# Side-chain changes in a minibinder against a halobacterial immunity protein domain

A phenylalanine on a target helix, flanked along that helix by two aspartates, marks this binding site, where hydrophobic side chains lie among many acidic ones. The target is a colicin D immunity protein domain-containing protein from Halobacteria, possibly a single domain of it. The binder is a helical miniprotein of 84 residues.

Target sequence: MNEEYVRKYTDLIREFVRGEVTATEFSTKYMNEFLDDDEIPDDEVFESLDYLFVEADAYCGPELRDDVIGGIGEAELEASATEVLEELNELLDENDR

Starting binder: NEELSEEELEEEKEIVEEIKEELVEEFERLIRENKDDSEEAKDIYFDFMPLVRQIFQPFAPVVSAESLKAFLSKLRRIYLSIQR

Predicted starting complex, target first:
């Protein structure tokens, strides 16, 4: 597992979880980073990152949420980001052993 | 009126599957045509995903959030297979 690769995502996710960026800023940055990415990570890392991409893509403001199938709000995105951050940190810890 | 019979639901499911097939073909073609221009390919991706959601909005009873998520993931994997 490439730890530098994973840490660029955990750093970005942590900013959002800590409230340092808004949900809109996070979802935009995250999706752009993921699509600009030119590496293929291990399957476990990819699955976690792809899951969060689905959530970031589904994020919409309260004005549009009822008009979007599967749209989620900020609280739901934060919960998913927290879960993914924990998963990636666990993978990083396992790799250091 | 607002409720669909079992026959009408089955017809809508068939229409949804045909639309999915057409969307996959169109999306893959657009991304492949622009595989050497990563910024254009990314612009196409971000334009296409809201269009897909908009197209399936009228089919909400037949297209679940989970089904739509799976379909969007399929398109994303096509994008990544070409770009990465």
């Amino acid at each position: 597992m490439n730890e530098e690769y994973v840490r660029k995502y955990t750093d970005l996710i942590r900013e959002f979880v800590r409230g340092e960026v808004t949900a809109t800023e996070f979802s935009t940055k995250y999706m752009n980073e993921f699509l600009d990415d030119d590496e293929i990570p291990d399957d476990e890392v990819f699955e976690s990152l792809d899951y969060l991409f689905v959530e970031a893509d589904a994020y919409c403001g309260p004005e549009l949420r009822d008009d979007v199938i599967g749209g989620i709000g900020e609280a739901e995105l934060e919960a998913s980001a927290t879960e993914v951050l924990e998963e990636l940190n666990e993978l990083l810890d396992e790799n250091d052993r | 009126n607002e409720e669909l019979s079992e026959e009408e639901l089955e017809e809508e499911k068939e229409i949804v599957e045909e639309i999915k097939e057409e969307l996959v073909e169109e999306f893959e073609r657009l991304i492949r045509e622009n595989k050497d221009d990563s910024e254009e390919a990314k612009d196409i991706y971000f334009d296409f995903m809201p269009l897909v959601r908009q197209i399936f909005q009228p089919f909400a009873p037949v297209v679940s959030a989970e089904s739509l998520k799976a379909f969007l993931s399929k398109l994303r994997r096509i994008y990544l297979s070409i770009q990465r």

All structures are computed, and each reported shift in binding comes from a model's assessment of the predicted interface, with nothing measured. Initially, the binder's second and third helices cover the target's central Phe53, along with its Phe34 and Leu35, and form salt bridges to its Asp36, Asp50 and Asp57. Every change is made in the binder, and each variant is compared with its parent, the best design up to that point.

## K42R

Lys42, in the second helix, hydrogen-bonds to target Asn32, lies against Leu35 and Asp36, and pairs with the charge of Asp36. With arginine here, the modelled interaction gets weaker, so lysine stays. Arg42 keeps its contacts with Asp36 but loses the other two, suggesting that fit matters as well as charge.

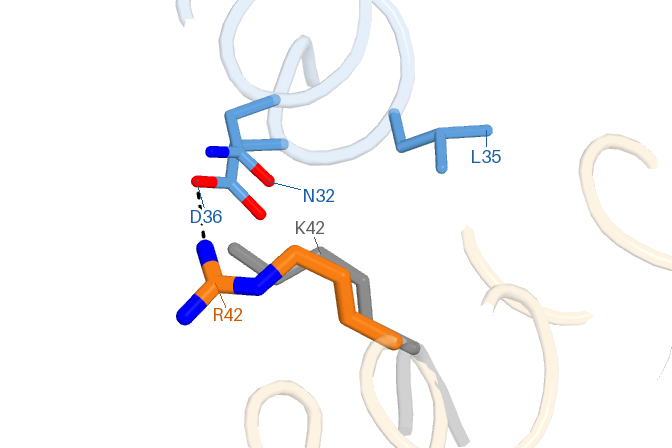
K42R beside target Asn32, Leu35 and Asp36, with the old side chain gray, the new one orange and target residues blue. The close-ups each come from a single predicted structure, whose polar contacts are dashed; a bond that most other predictions lack is treated as absent in the text.

## D43N

Asp43, in the second helix, has no persistent contact with the target. The variant scores level with the parent and is not kept. Asn43 also makes no steady contact, so the charge removed is probably too remote to matter.

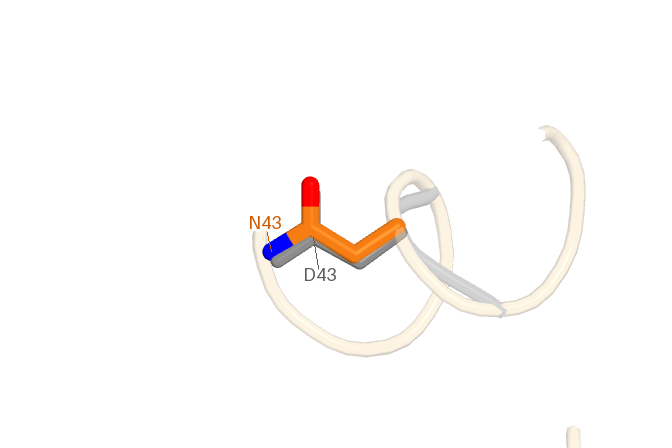
D43N, with no target residue near enough to draw.

## E39D

Glu39, early in the second helix, holds a negative charge near target Asp36. Shortening it to aspartate leaves predicted affinity essentially unchanged, and the parent stands. The like-charge approach disappears, which suggests it costs little.

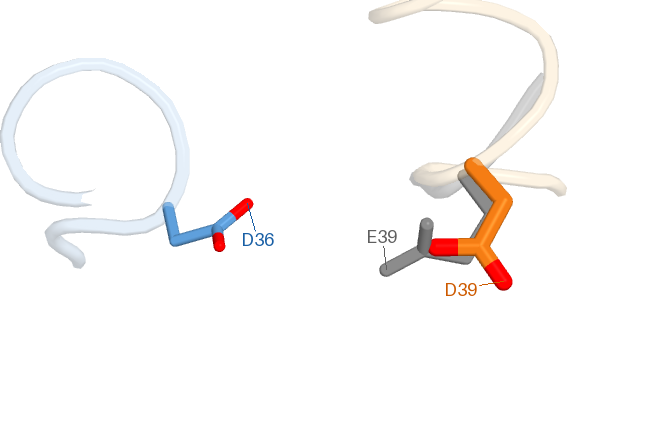
E39D near target Asp36.

## A65L

Ala65, in the third helix, grazes the target loop at Ile69 and Gly70. The leucine variant is predicted to bind more weakly and is dropped. Leu65 only brushes Gly70. Binder Ser73 gains a hydrogen bond to target Asp50, but Arg77 loses its salt bridge there and the second helix loses some packing, so the added bulk may shift the binder.

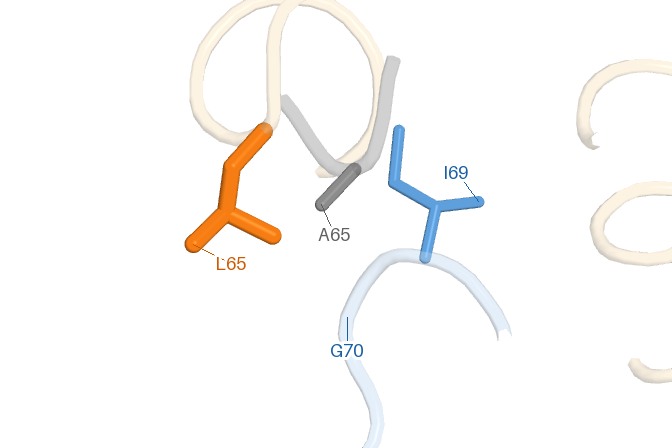
A65L beside target Ile69 and Gly70.

## F46L + Y79I

Binder Phe46, in the second helix, rests on target Met31, Asn32 and Leu35, while Tyr79 meets Leu35 from the third helix. Together the changes are expected to reduce affinity sharply, and the pair is discarded. The model finds no reliable binding arrangement. Shrinking two rings around Leu35 may leave it poorly covered, but this variant cannot separate their effects.

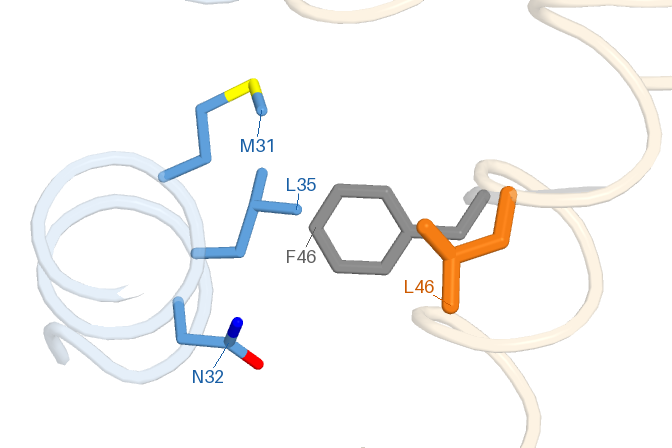
F46L from the double variant, overlaid on the parent's pose, with target Met31, Asn32 and Leu35.

## Y45G

Tyr45, in the second helix, spans target Leu35 and Phe53. The glycine variant scores far below the parent, which is retained. Its placement on the target is uncertain, probably because glycine removes the hydrophobic contact and also destabilizes helices.

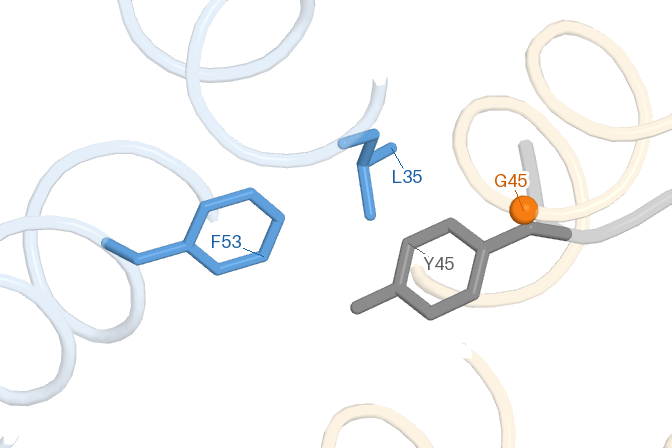
Y45G with target Leu35 and Phe53.

## L80W

Leu80, in the third helix, sits against target Phe34 and Phe46. Tryptophan makes the modelled interaction much weaker and is not adopted. It touches both rings, but binder Arg77 loses its salt bridge to target Asp50, and Arg84 its packing against Asp38. The large indole may push these neighbors away from the target.

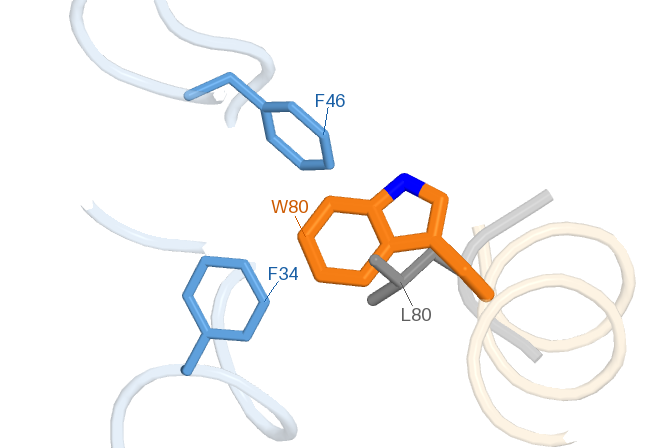
L80W against target Phe34 and Phe46.

## F56R

Phe56, in the second helix, makes only glancing contact with target Ile69. Predicted binding falls steeply with arginine, so phenylalanine remains. No dependable pose emerges. So small a contact does not explain the loss, and the ring may instead support the binder's own core.

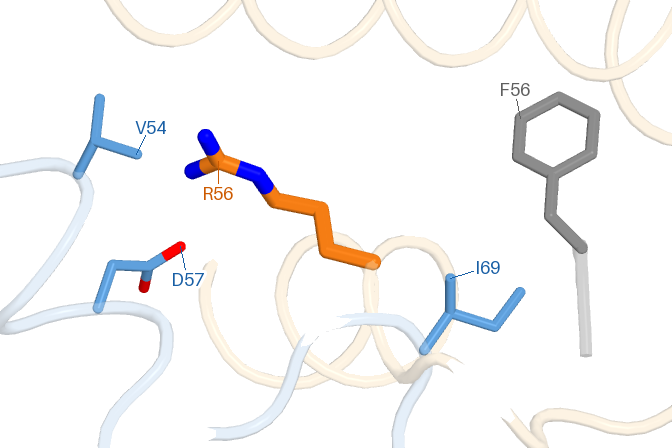
F56R overlaid on the parent's pose, with target Val54, Asp57 and Ile69.

## F46L

Binder Phe46, which contacts target Met31, Asn32 and Leu35, is now changed alone. This variant scores above the parent and replaces it. Leu46 touches only Leu35, while binder Tyr79 gains a hydrogen bond to the Leu35 backbone and Ala60 reaches target Ile69. The smaller side chain may let the binder settle closer. The earlier double variant's loss therefore points to Y79I, at least in combination with Leu46.

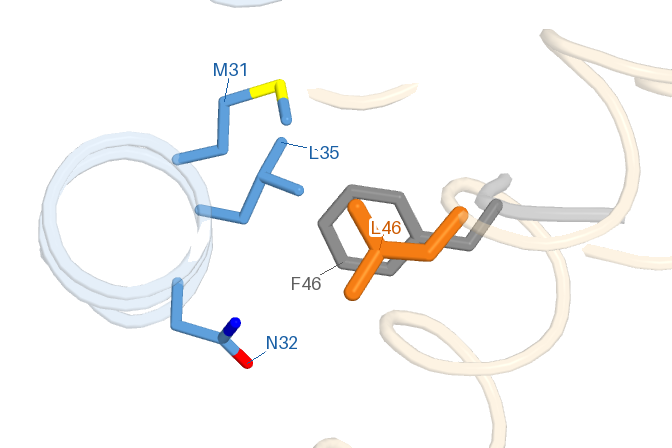
F46L with target Met31, Asn32 and Leu35.

## R84N

Arg84, the binder's last residue, hydrogen-bonds to the backbone of target Phe34, Asp37 and Glu39, lies against Asp37 and Asp38, and forms a salt bridge with Asp37. Asparagine is expected to reduce affinity greatly and is rejected. The model cannot place this variant with confidence. A short, neutral amide probably cannot replace arginine's reach, charge and multiple hydrogen-bond donors.

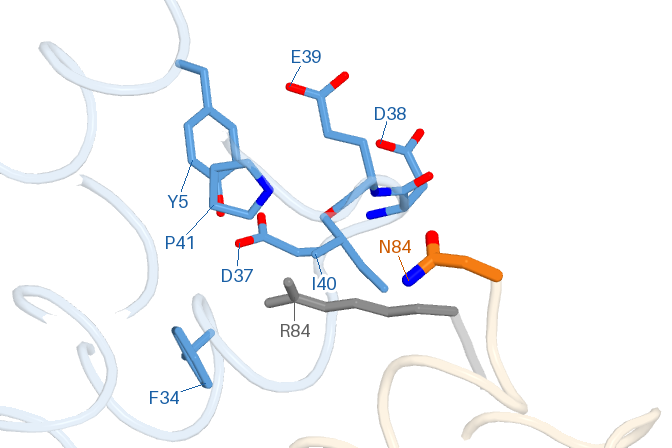
R84N with target Phe34 and the loop from Asp37 to Pro41.

## S38K

Ser38, near the start of the second helix, makes no lasting target contact. With lysine, the binder is predicted to bind more tightly, and the variant becomes the parent. Lys38 lies along target Asp36 and hydrogen-bonds to its backbone. Its length likely extends the interface to an acidic edge that suits a positive charge.

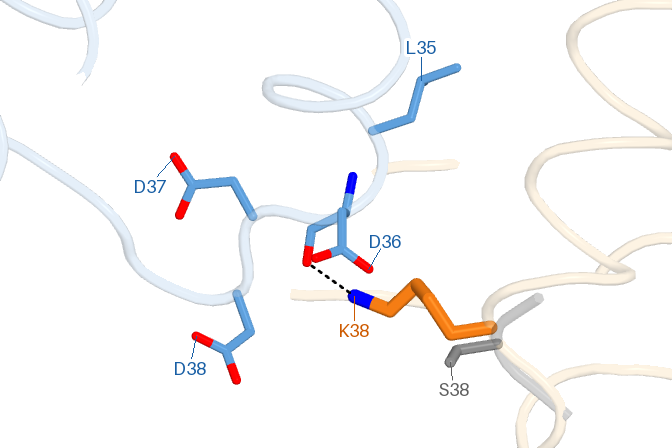
S38K beside target Leu35, Asp36, Asp37 and Asp38.

## L68K + R84M

Leu68, in the third helix, contacts target Ile69, and Arg84 holds the acidic loop around target Asp37. The double variant scores far below the parent and is set aside. It has no well-defined pose. Lysine puts charge at a hydrophobic contact and methionine removes arginine's polar bonds; either could be responsible, although R84N makes the second plausible.

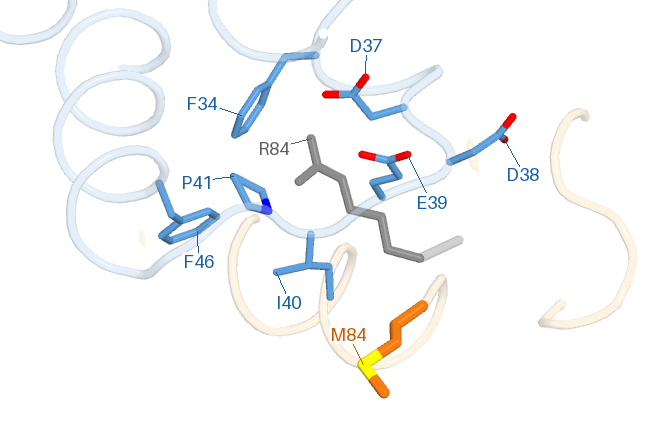
R84M from the double variant, with target Phe34, Asp37 to Pro41, and Phe46.

## R76L

Arg76, in the third helix, forms a salt bridge with target Asp50 and leans on Phe53. The modelled interaction gets much weaker with leucine, and the parent is unchanged. Leu76 contacts target Phe34 and Phe53, and binder Lys69, Ser73 and Arg77 all gain contacts. The lost salt bridge may contribute, but the contacts do not readily explain so large a drop.

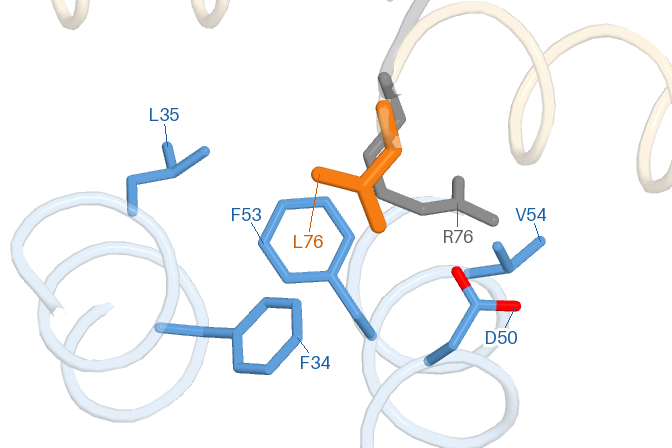
R76L among target Phe34, Leu35, Asp50, Phe53 and Val54.

## M49L + R76L

Met49, in the second helix, just reaches target Asp57, while Arg76 engages Asp50 and Phe53. Changing both to leucine is expected to enhance affinity, and both are carried forward. Leu49 packs against Asp57, and Leu76 against Phe34, Asp50 and Phe53. Binder Arg53 and Val63 gain contact with target Ile69, and Lys69 pairs with Glu55, although Tyr79 loses its hydrogen bond.

Because R76L alone scores poorly on the same parent, M49L makes the difference, perhaps by completing a hydrophobic surface that compensates for the salt bridge. M49L is not tested alone, so whether Leu76 itself helps is unresolved.

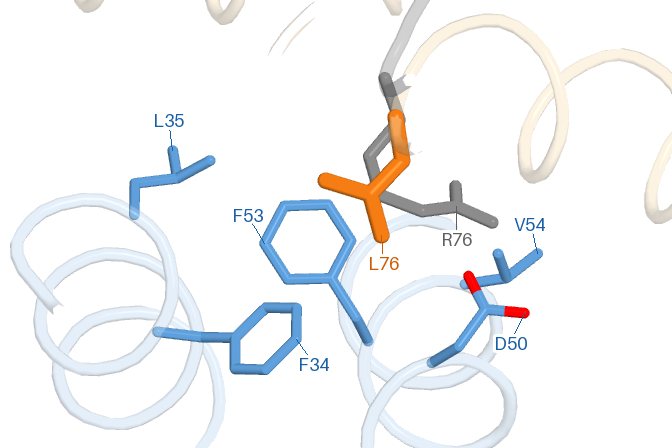
R76L from the double variant, among target Phe34, Leu35, Asp50, Phe53 and Val54.

## Q54N

Gln54, in the second helix, has no regular target contact. The asparagine variant is predicted to bind more weakly and goes no further. Asn54 makes no steady contact either, but binder Arg53 and Gln57 lose interactions at target Ala58 and Ile69. Asparagine's lower helix propensity may disturb these neighbors.

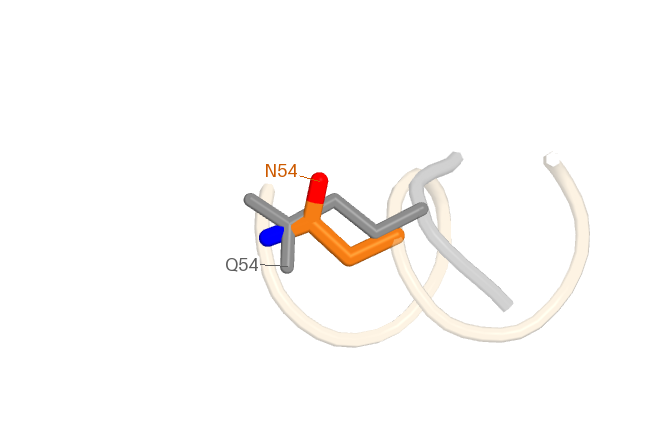
Q54N, with no target residue within drawing range.

## Y45F

Tyr45 lies across target Leu35 and Phe53. Removing its hydroxyl makes the modelled interaction stronger, giving a new parent. Phe45 keeps both contacts, and binder Leu49 now reaches Phe53 too. Together with Y45G, this suggests that the patch favors a ring without a polar group to bury.

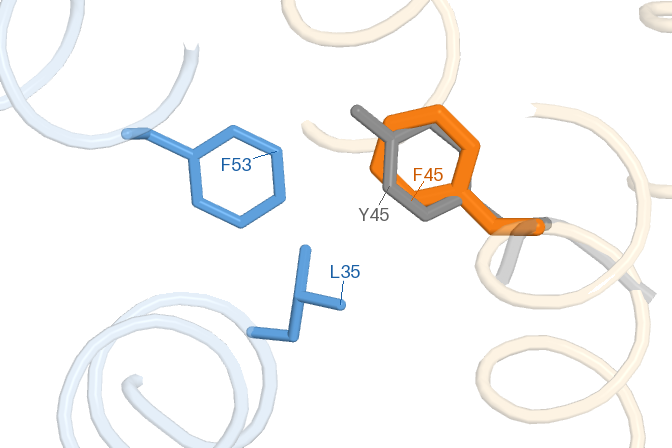
Y45F against target Leu35 and Phe53.

## L76F

Leu76 contacts target Phe34, Asp50 and Phe53. The phenylalanine variant scores far below the parent, so leucine is kept. Phe76 trades Asp50 for Leu35, while binder Leu49 loses contact with target Phe53 and Leu80 with Phe34. The rigid ring probably crowds the neighboring leucines.

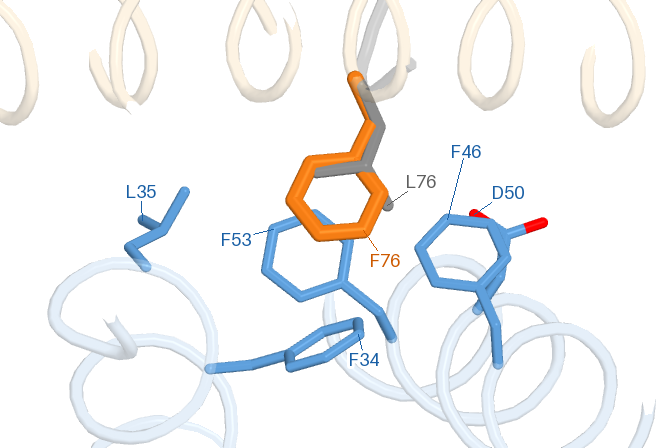
L76F among target Phe34, Leu35, Phe46, Asp50 and Phe53.

## R53H

Binder Arg53, in the second helix, forms a salt bridge with target Asp57, touches Ala58 and Ile69, and hydrogen-bonds to the Ile69 backbone. Histidine has little effect on predicted affinity and is not retained. His53 hydrogen-bonds to and rests on Asp57. Binder Gln57 loses its hold on Ile69, but new contacts from Lys38, Ala60 and Lys69 may offset the losses.

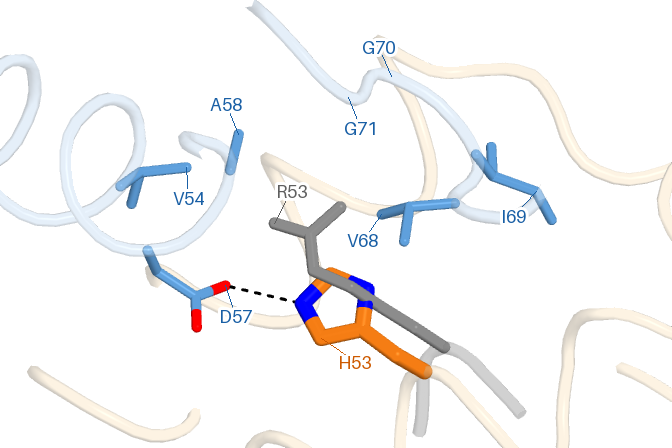
R53H with target Val54, Asp57, Ala58 and the loop from Val68 to Gly71.

## E33A

Glu33, in the first helix, does not steadily touch the target. The alanine variant scores about the same as the parent, which stays. Ala33 likewise has no steady contact, and a new salt bridge from binder Lys38 to target Asp38 brings no evident gain.

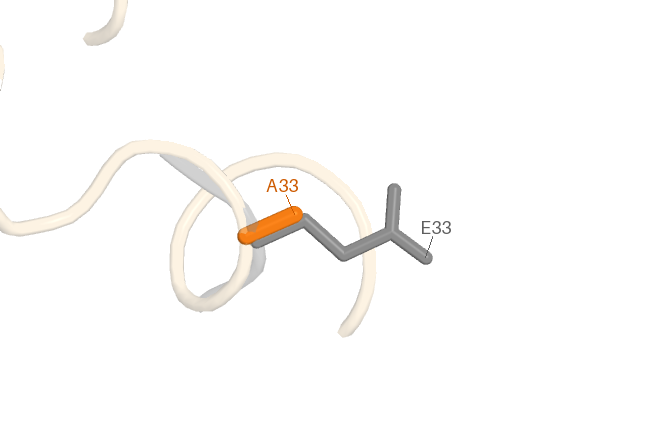
E33A, with no target residue close enough to show.

## Final design and site preferences

The best design is the Y45F variant, which carries S38K + Y45F + F46L + M49L + R76L. It is predicted to bind much more tightly than the starting binder, with a confidently modelled interface.

Final binder: NEELSEEELEEEKEIVEEIKEELVEEFERLIRENKDDKEEAKDIFLDFLPLVRQIFQPFAPVVSAESLKAFLSKLLRIYLSIQR

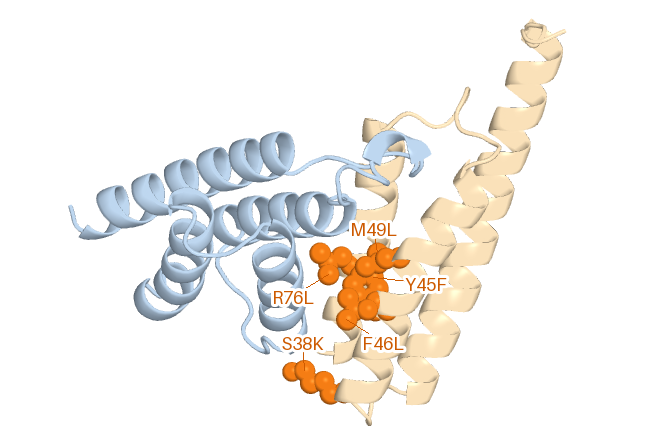
The final complex, with the target pale blue, the binder pale orange and side chains that differ from the start as orange spheres.

The predictions favor a closely fitted hydrophobic center over target Phe34, Leu35, Phe46 and Phe53. On the binder, this means phenylalanine at 45, leucine at 46 and 80, and probably a retained Tyr79. Leucine at 76 is favored only alongside leucine at 49.

Around that center, they favor positive side chains facing the acidic rim: lysines at 38 and 42 for target Asp36, and arginine at 84 for the Asp37 loop. Binder Lys69 and Arg77 also form salt bridges, though neither is varied. Position 53 accepts arginine or histidine opposite target Asp57, and the changes tried at 33, 39 and 43 matter little.

The predictions argue against large rings at 76 or 80, glycine at 45, arginine at 42 and the loss of Arg84. They also favor keeping Gln54, Phe56 and Ala65, where changes weaken modelled binding even though these residues have little or no direct contact with the target.